# Side-chain swaps in a minibinder against an Apophysomyces BAG domain-containing protein

Target, a BAG domain-containing protein from Apophysomyces: MDRRGWIYSAAVLAILSTGSVYYIIQEDKNVKRRKHAKAAERHALRQLLEINNDRLAIDKDIEKASQLTSETDKKQREYLLAKTNEMLLRLLERLDAIHPQSAILGELHRDQPATDYESSLMEGIKHKKKRLIKKIESDFARVDQLTKRVQ

Starting minibinder, 70 residues: PPPVFGHRLFRAAQRLKQGGMSPEDLATYEIYREAYLRYLVDGTLTDADIEIILDMKRLQRRVLRAQAAR

Here is the predicted structure of the unmutated complex.
């Protein structure tokens, strides 16, 4: 192998070695980013579960109000319906605070486009928020029906 | 300050719908409801959303005025 051929062979090996190190570094960054996104999803899902558990407790109070039918119960029924209406509004505030994009991307990757994996996690959170909002809407409708009956 | 999606306006709009609406008012309500739900899911507010909020506020004011006139 002459001097020119040896130089080309050394240059090819240097390029392949540099490419291999770059690939390993990029793959490590991707793995860390996926782990961060999954941990963030778990946190957001826990918040949604807590909101739904509180909604279920409000549902029990709405049912209690539906059972307060006597004239002597009128003030207690009105208080309980007003209380549940305010508690449901507070649940909407808590739902509003869960931002799927901010939750998943955080500040670390805020300026970068979401990966397909991160986008799928965001869509899952969006779907769960949507279902929970519709349950809260149904609870508001029940409060309205019970309020109208009292009047 | 520019209007934002308020949870109390959403609640008031739902109560107005429960009380009955004309077909035109129902269309305004449904556009508002869908925009509110998208906002609550996404957290984004667009210029079109501002007009939708204002339309719902005008609808609320008109209905309340009509009720007061009775």
């Amino acid at each position: 192998m002459d001097r020119r051929g040896w130089i080309y062979s050394a240059a090819v090996l240097a390029i392949l070695s540099t490419g291999s190190v770059y690939y390993i570094i990029q793959e490590d960054k991707n793995v860390k980013r996926r782990k961060h996104a999954k941990a963030a999803e778990r946190h957001a899902l826990r918040q949604l579960l807590e909101i739904n558990n509180d909604r279920l407790a409000i549902d029990k109070d709405i049912e209690k109000a539906s059972q307060l039918t006597s004239e002597t119960d009128k003030k207690q029924r009105e208080y309980l319906l007003a209380k549940t209406n305010e508690m449901l509004l507070r649940l909407l505030e808590r739902l509003d605070a869960i931002h799927p994009q901010s939750a998943i991307l955080g500040e670390l990757h805020r300026d970068q486009p979401a990966t397909d994996y991160e986008s799928s996690l965001m869509e899952g959170i969006k779907h769960k928020k949507k279902r929970l909002i519709k349950k809260i809407e149904s609870d508001f409708a029940r409060v309205d029906q019970l309020t109208k009956r009292v009047q | 300050p520019p209007p934002v999606f308020g949870h109390r306006l959403f609640r008031a709009a739902q109560r107005l719908k429960q009380g009955g609406m004309s077909p035109e008012d129902l269309a305004t309500y449904e556009i508002y409801r869908e925009a509110y739900l998208r906002y609550l899911v996404d957290g984004t507010l667009t210029d079109a959303d501002i007009e939708i909020i204002l339309d719902m506020k005008r609808l609320q004011r008109r209905v309340l005025r009509a009720q007061a006139a009775r």

The site is mostly helical, with the target's hydrophobic Leu89, Leu92, Ile133 and Phe140 lying among acidic Glu86, Glu93, Asp96, Glu137 and Asp144. Target Lys126, Lys129 and Lys130 add a basic patch. The binder meets this surface with helices 1 and 2.

All structures and binding effects are computed, not measured. Each variant is built from and compared with the reference, the best design up to that point.

## The face against target Asp96, and the binder's C-terminus

Variant 1 swaps histidine 7 to asparagine, glutamine 14 to lysine, tyrosine 39 to lysine and aspartate 42 to tryptophan: a large impairment is probable. In the reference, binder His7 lies against target Leu92 and Glu93 and hydrogen-bonds to Asp96, which binder Tyr39 also touches. The variant cannot be placed reliably on the target, so its own contacts are unknown.

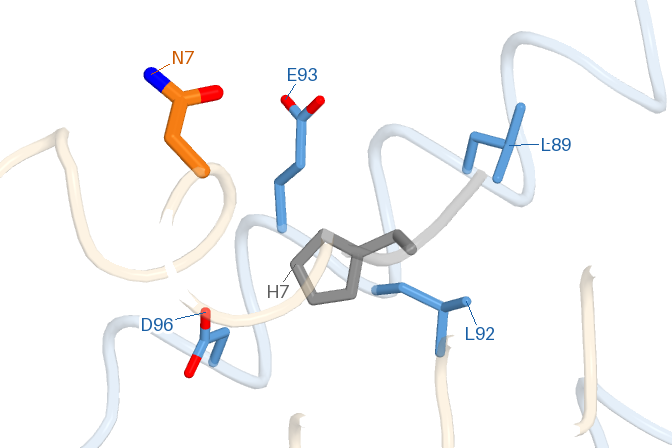
Histidine 7 to asparagine, overlaid on the reference pose, with the old side chain gray, the new one orange and target Leu89, Leu92, Glu93 and Asp96 blue. Throughout, dashed lines are the polar contacts of just the one model drawn; only those that persist from model to model count as bonds in the text.

When arginine 70 to alanine is applied in variant 2, binding should strengthen. Neither side chain makes lasting contact with the target from this terminal position, so the contacts do not explain the gain. This variant becomes the reference.

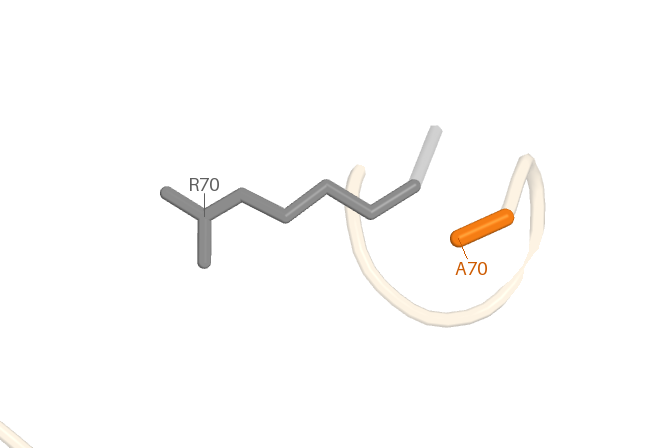
Arginine 70 to alanine, with no target residue near enough to draw.

## Helices 1 and 2 across the site

For variant 3, lysine 17 to alanine with glutamine 18 to arginine, the binding outlook is likely positive. Binder Gln18 only rests against target Asp144, whereas the longer, cationic Arg18 forms a salt bridge with it and reaches Ala141. Position 17 stays off the target. Binder Leu37 and Leu40 gain packing on target Glu137 and Leu95, respectively, while binder Gln14 loses its hydrogen bond to the Glu137 backbone. The new charge pair is a plausible cause, though not isolated, and both swaps are kept.

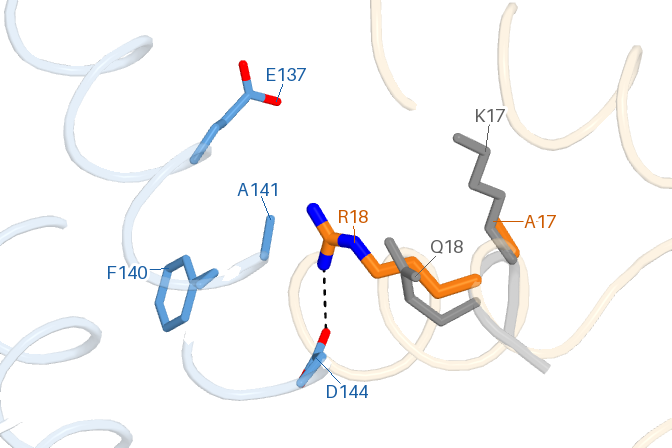
Glutamine 18 to arginine and lysine 17 to alanine, with target Glu137, Phe140, Ala141 and Asp144.

Under histidine 7 to phenylalanine, glutamine 14 to asparagine, arginine 15 to lysine and tyrosine 36 to tryptophan, the predicted binding of variant 4 is much worse. Binder Phe7 keeps the histidine's packing but cannot hydrogen-bond to target Asp96, and Lys15 only grazes target Asp144, where arginine formed a salt bridge. These polar losses may outweigh the new packing of Trp36 on target Leu92.

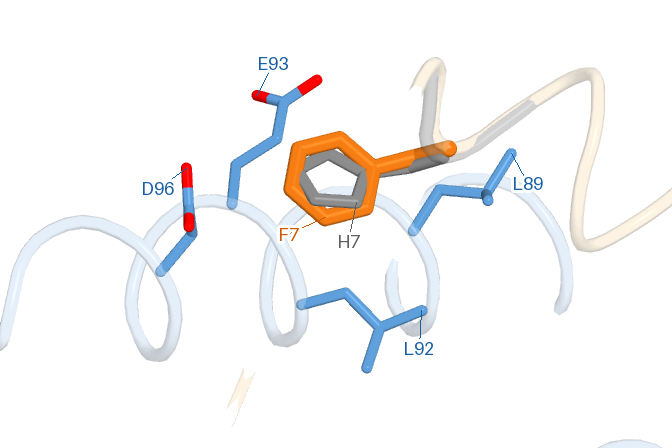
Histidine 7 to phenylalanine, with target Leu89, Leu92, Glu93 and Asp96.

Introducing arginine 8 to glutamine, phenylalanine 10 to tyrosine, tyrosine 39 to methionine and leucine 40 to tyrosine in variant 5 should make binding far weaker. In the reference, Arg8 pairs with target Glu86, and Leu40 nestles among target Leu95, Asp96 and Ile133. Lost charge or crowding could be responsible, but no dependable model of the complex emerges.

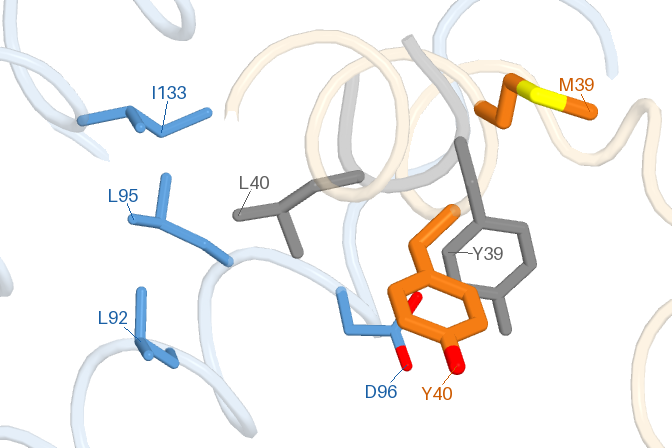
Leucine 40 to tyrosine and tyrosine 39 to methionine, overlaid on the reference pose, with target Leu92, Leu95, Asp96 and Ile133.

Predicted binding of variant 6, given arginine 18 to histidine and valine 41 to glutamine, drops sharply. Binder His18 trades the salt bridge with target Asp144 for a hydrogen bond and adds a backbone hydrogen bond with target Lys148. Binder Gln41 still touches target Lys130 but loses valine's packing on Lys126 and backbone hydrogen bond with Lys129. Binder Phe10, Tyr39 and Leu40 also lose packing, suggesting a wider loosening.

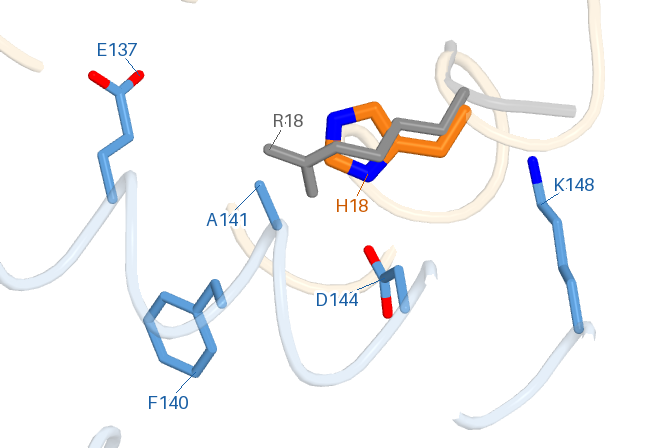
Arginine 18 to histidine, with target Ala141, Asp144 and Lys148.

Variant 7 swaps arginine 8 to tryptophan, phenylalanine 10 to leucine, leucine 37 to threonine and tyrosine 39 to arginine: severe impairment is probable. The original side chains meet target Glu86, Leu92, Glu137 and Asp96, respectively, so both binder helices are altered where they touch. The variant's placement is too uncertain to show which contacts survive.

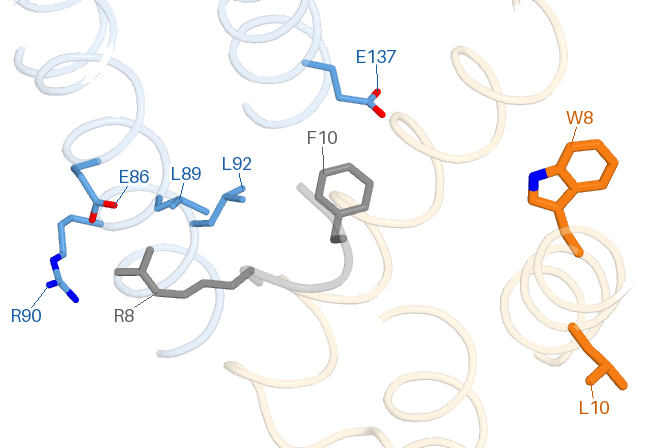
Arginine 8 to tryptophan and phenylalanine 10 to leucine, overlaid on the reference pose, with target Glu86, Leu89, Arg90, Leu92 and Glu137.

When arginine 15 to glutamine is applied in variant 8, binding should persist roughly unchanged. The salt bridge to target Asp144 becomes a hydrogen bond. A neutral donor may suffice because binder Arg11 and Arg18 already pair with that carboxylate. Variant 3 remains the reference.

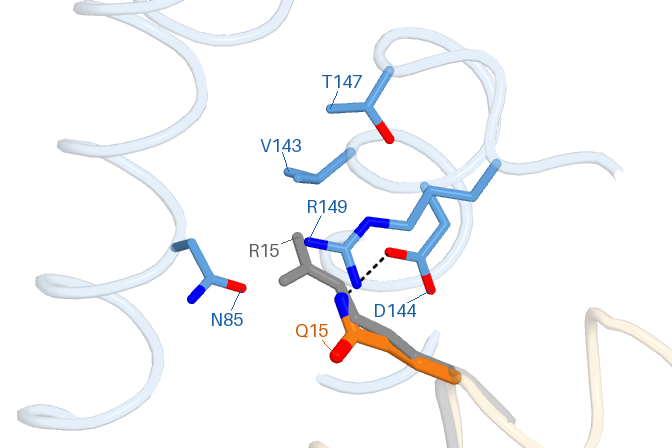
Arginine 15 to glutamine, with target Val143, Asp144, Thr147 and Arg149.

For variant 9, with histidine 7 to phenylalanine, arginine 18 to histidine, tyrosine 36 to isoleucine and valine 41 to glutamate, the binding outlook is likely negative. Binder Phe7 gives up the hydrogen bond to target Asp96, His18 the salt bridge to target Asp144, and Ile36 a faint touch on target Leu92. Although binder Glu41 complements the target's lysine patch in charge, it forms no salt bridge and retains only the packing on Lys130.

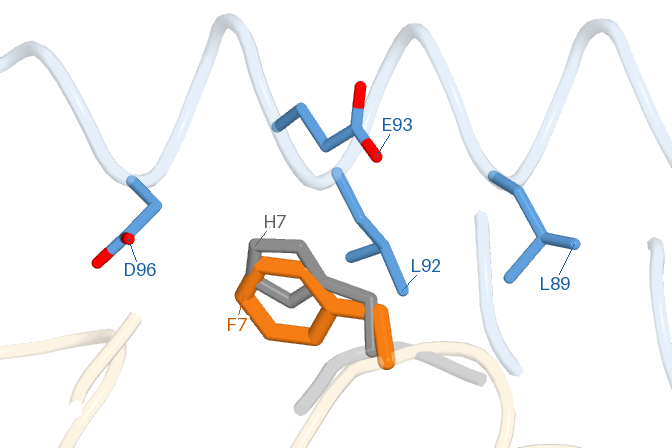
Histidine 7 to phenylalanine, beside target Leu89, Leu92, Glu93 and Asp96.

## Helix 1 between target Glu86 and Asp144

Under arginine 8 to serine and arginine 11 to tyrosine, the modelled binding of variant 10 is far worse. In the reference, Arg11 spans the site, hydrogen-bonding to target Asn85, lying across Leu89 and Phe140, and pairing with Asp144. Neither replacement can form arginine's salt bridge, which may be why no credible bound arrangement appears.

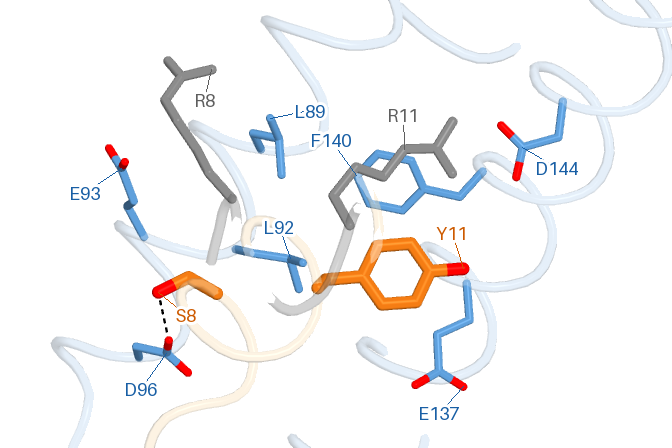
Arginine 11 to tyrosine and arginine 8 to serine, with target residues including Leu89, Phe140 and Asp144.

Introducing arginine 8 to tyrosine and arginine 15 to glutamate in variant 11 should make binding much weaker. Binder Tyr8 still covers target Leu89 but offers Glu86 a hydrogen bond in place of a salt bridge. Binder Glu15 brings a negative charge close to target Asp144. Since neutral glutamine is tolerated at position 15, repulsion is a plausible contributor.

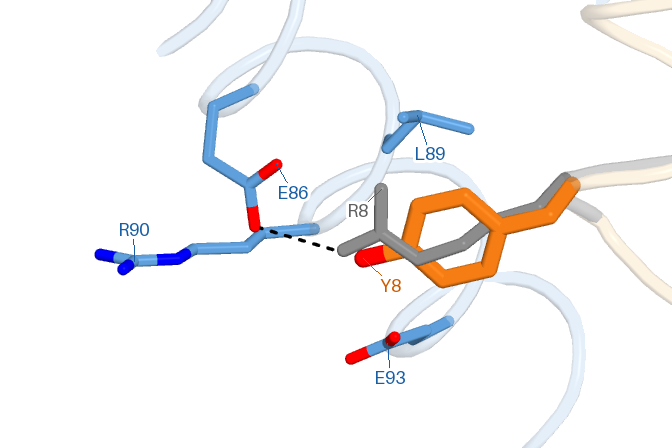
Arginine 8 to tyrosine, with target Glu86, Leu89, Arg90 and Glu93.

Expected binding of variant 12, given proline 1 to aspartate, arginine 11 to glutamine, methionine 21 to leucine and glutamine 60 to valine, falls steeply. The complex cannot be modelled with confidence. Of the replaced residues, only Arg11 consistently touches the target, making its loss the leading suspect, though effects on the binder's fold are possible.

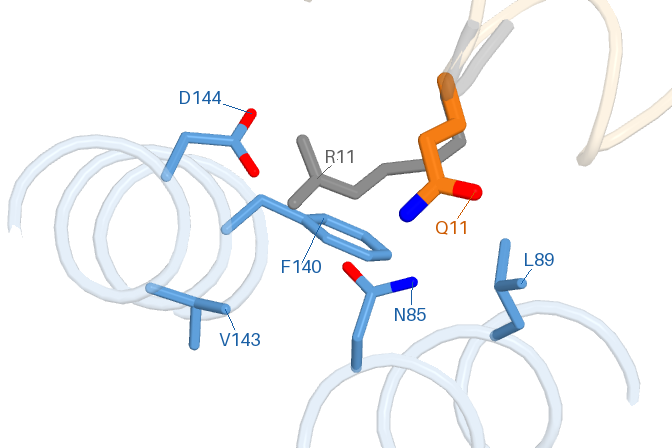
Arginine 11 to glutamine, with target Asn85, Leu89, Phe140 and Asp144.

Variant 13 swaps arginine 11 to glutamine and threonine 28 to valine: a large impairment is probable. Binder Gln11 preserves the contacts with target Asn85, Leu89 and Phe140 but lacks the salt bridge to Asp144. Binder His7 also loses its hydrogen bond to target Asp96. Position 28 is off the interface before and after, which suggests that charge and reach at position 11 matter.

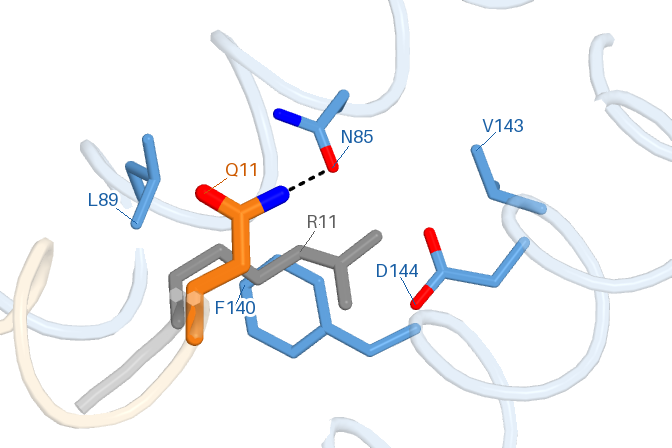
Arginine 11 to glutamine, among target Asn85, Leu89, Phe140, Val143 and Asp144.

## Around target Glu137 and Asp144

When phenylalanine 10 to tyrosine, arginine 15 to glutamine, tyrosine 39 to histidine and leucine 45 to methionine are applied in variant 14, binding should strengthen. Binder Tyr10 keeps its ring on target Leu92 and adds a hydrogen bond to Glu137, while Gln15 hydrogen-bonds to target Asp144. Binder His39 only brushes target Asp96, Met45 stays clear, and Asp42 now rests on target Lys126. The tyrosine hydroxyl is an attractive explanation but is never tested alone. All four swaps enter the reference.

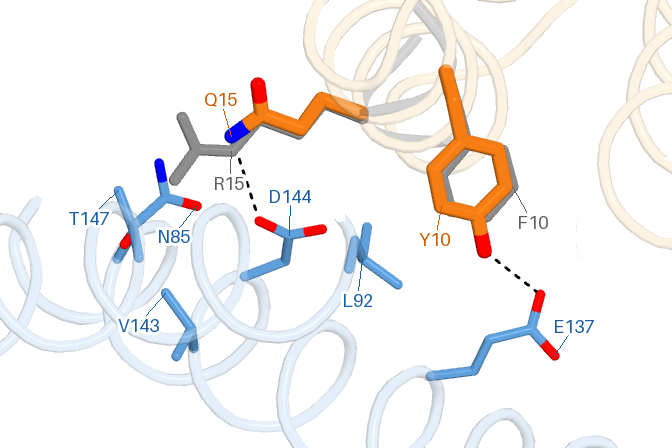
Phenylalanine 10 to tyrosine and arginine 15 to glutamine, with target residues including Leu92, Glu137 and Asp144.

For variant 15, arginine 18 to histidine, the binding outlook is likely neutral. Binder His18 keeps the packing on target Ala141 and Asp144, and its hydrogen bond to Asp144 and backbone bond with Lys148 may offset the lost salt bridge. Binder Gln15 loses its bond to target Asp144 as Gln14 settles on target Phe140. The swap is not kept, but its tolerance points to valine 41 to glutamine as the likelier problem in variant 6, albeit in a different background.

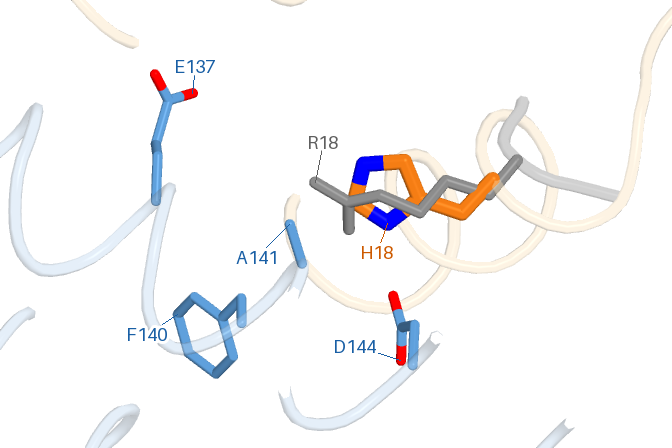
Arginine 18 to histidine, with target Glu137, Phe140, Ala141 and Asp144.

Under proline 1 to methionine, arginine 18 to alanine, histidine 39 to tyrosine and alanine 70 to arginine, the predicted binding of variant 16 is worse. Binder Ala18 still touches target Asp144 but neither pairs with it nor reaches Ala141, and binder Gln15 loses its hydrogen bond. Binder Tyr39 gains one to target Asp96. The favorable swap at position 70 is also undone, so the decline cannot be assigned to position 18 alone.

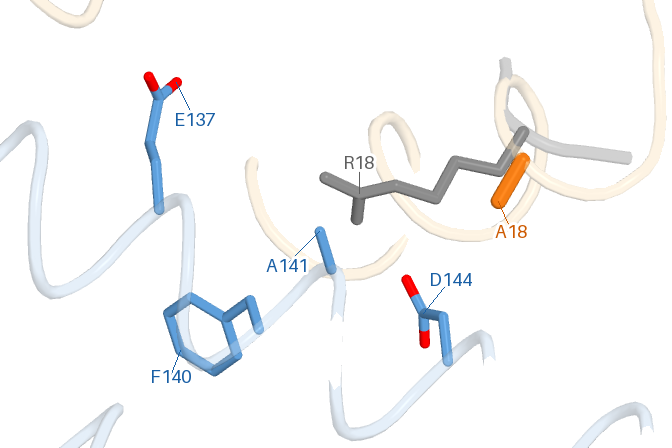
Arginine 18 to alanine, with target Glu137, Phe140, Ala141 and Asp144.

## The whole interface

Variant 14 is the best overall, with a confidently modelled interface and predicted binding far better than that of the starting design.

Final sequence: PPPVFGHRLYRAAQQLARGGMSPEDLATYEIYREAYLRHLVDGTMTDADIEIILDMKRLQRRVLRAQAAA

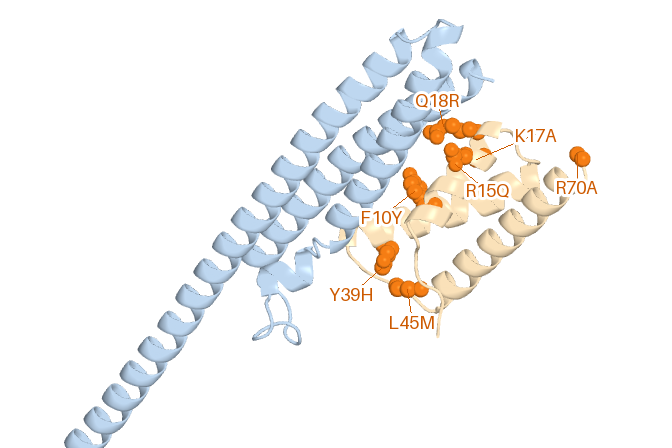
The final complex, with the target pale blue, the binder pale orange and side chains that differ from the start as orange spheres.

The predictions favor side chains that cover the target's hydrophobic residues while bonding to the acids beside them. On binder helix 1, these are His7 facing target Leu92 and Asp96, Arg8 facing Leu89 and Glu86, Tyr10 facing Leu92 and Glu137, and Arg11 facing Phe140 and Asp144. Near target Asp144, binder position 15 accepts arginine or glutamine, and position 18 arginine or histidine. On helix 2, the favored design keeps Arg33 and Leu37 against target Glu137, with aliphatic Leu40 and Val41 against target Ile133 and the lysine patch, respectively.

The predictions disfavor removing the arginines at binder positions 8 and 11, losing the hydrogen bond at position 7, placing an acid at position 15, or putting a longer polar side chain at position 41. Each of these cautions is inferred from variants that carry several swaps.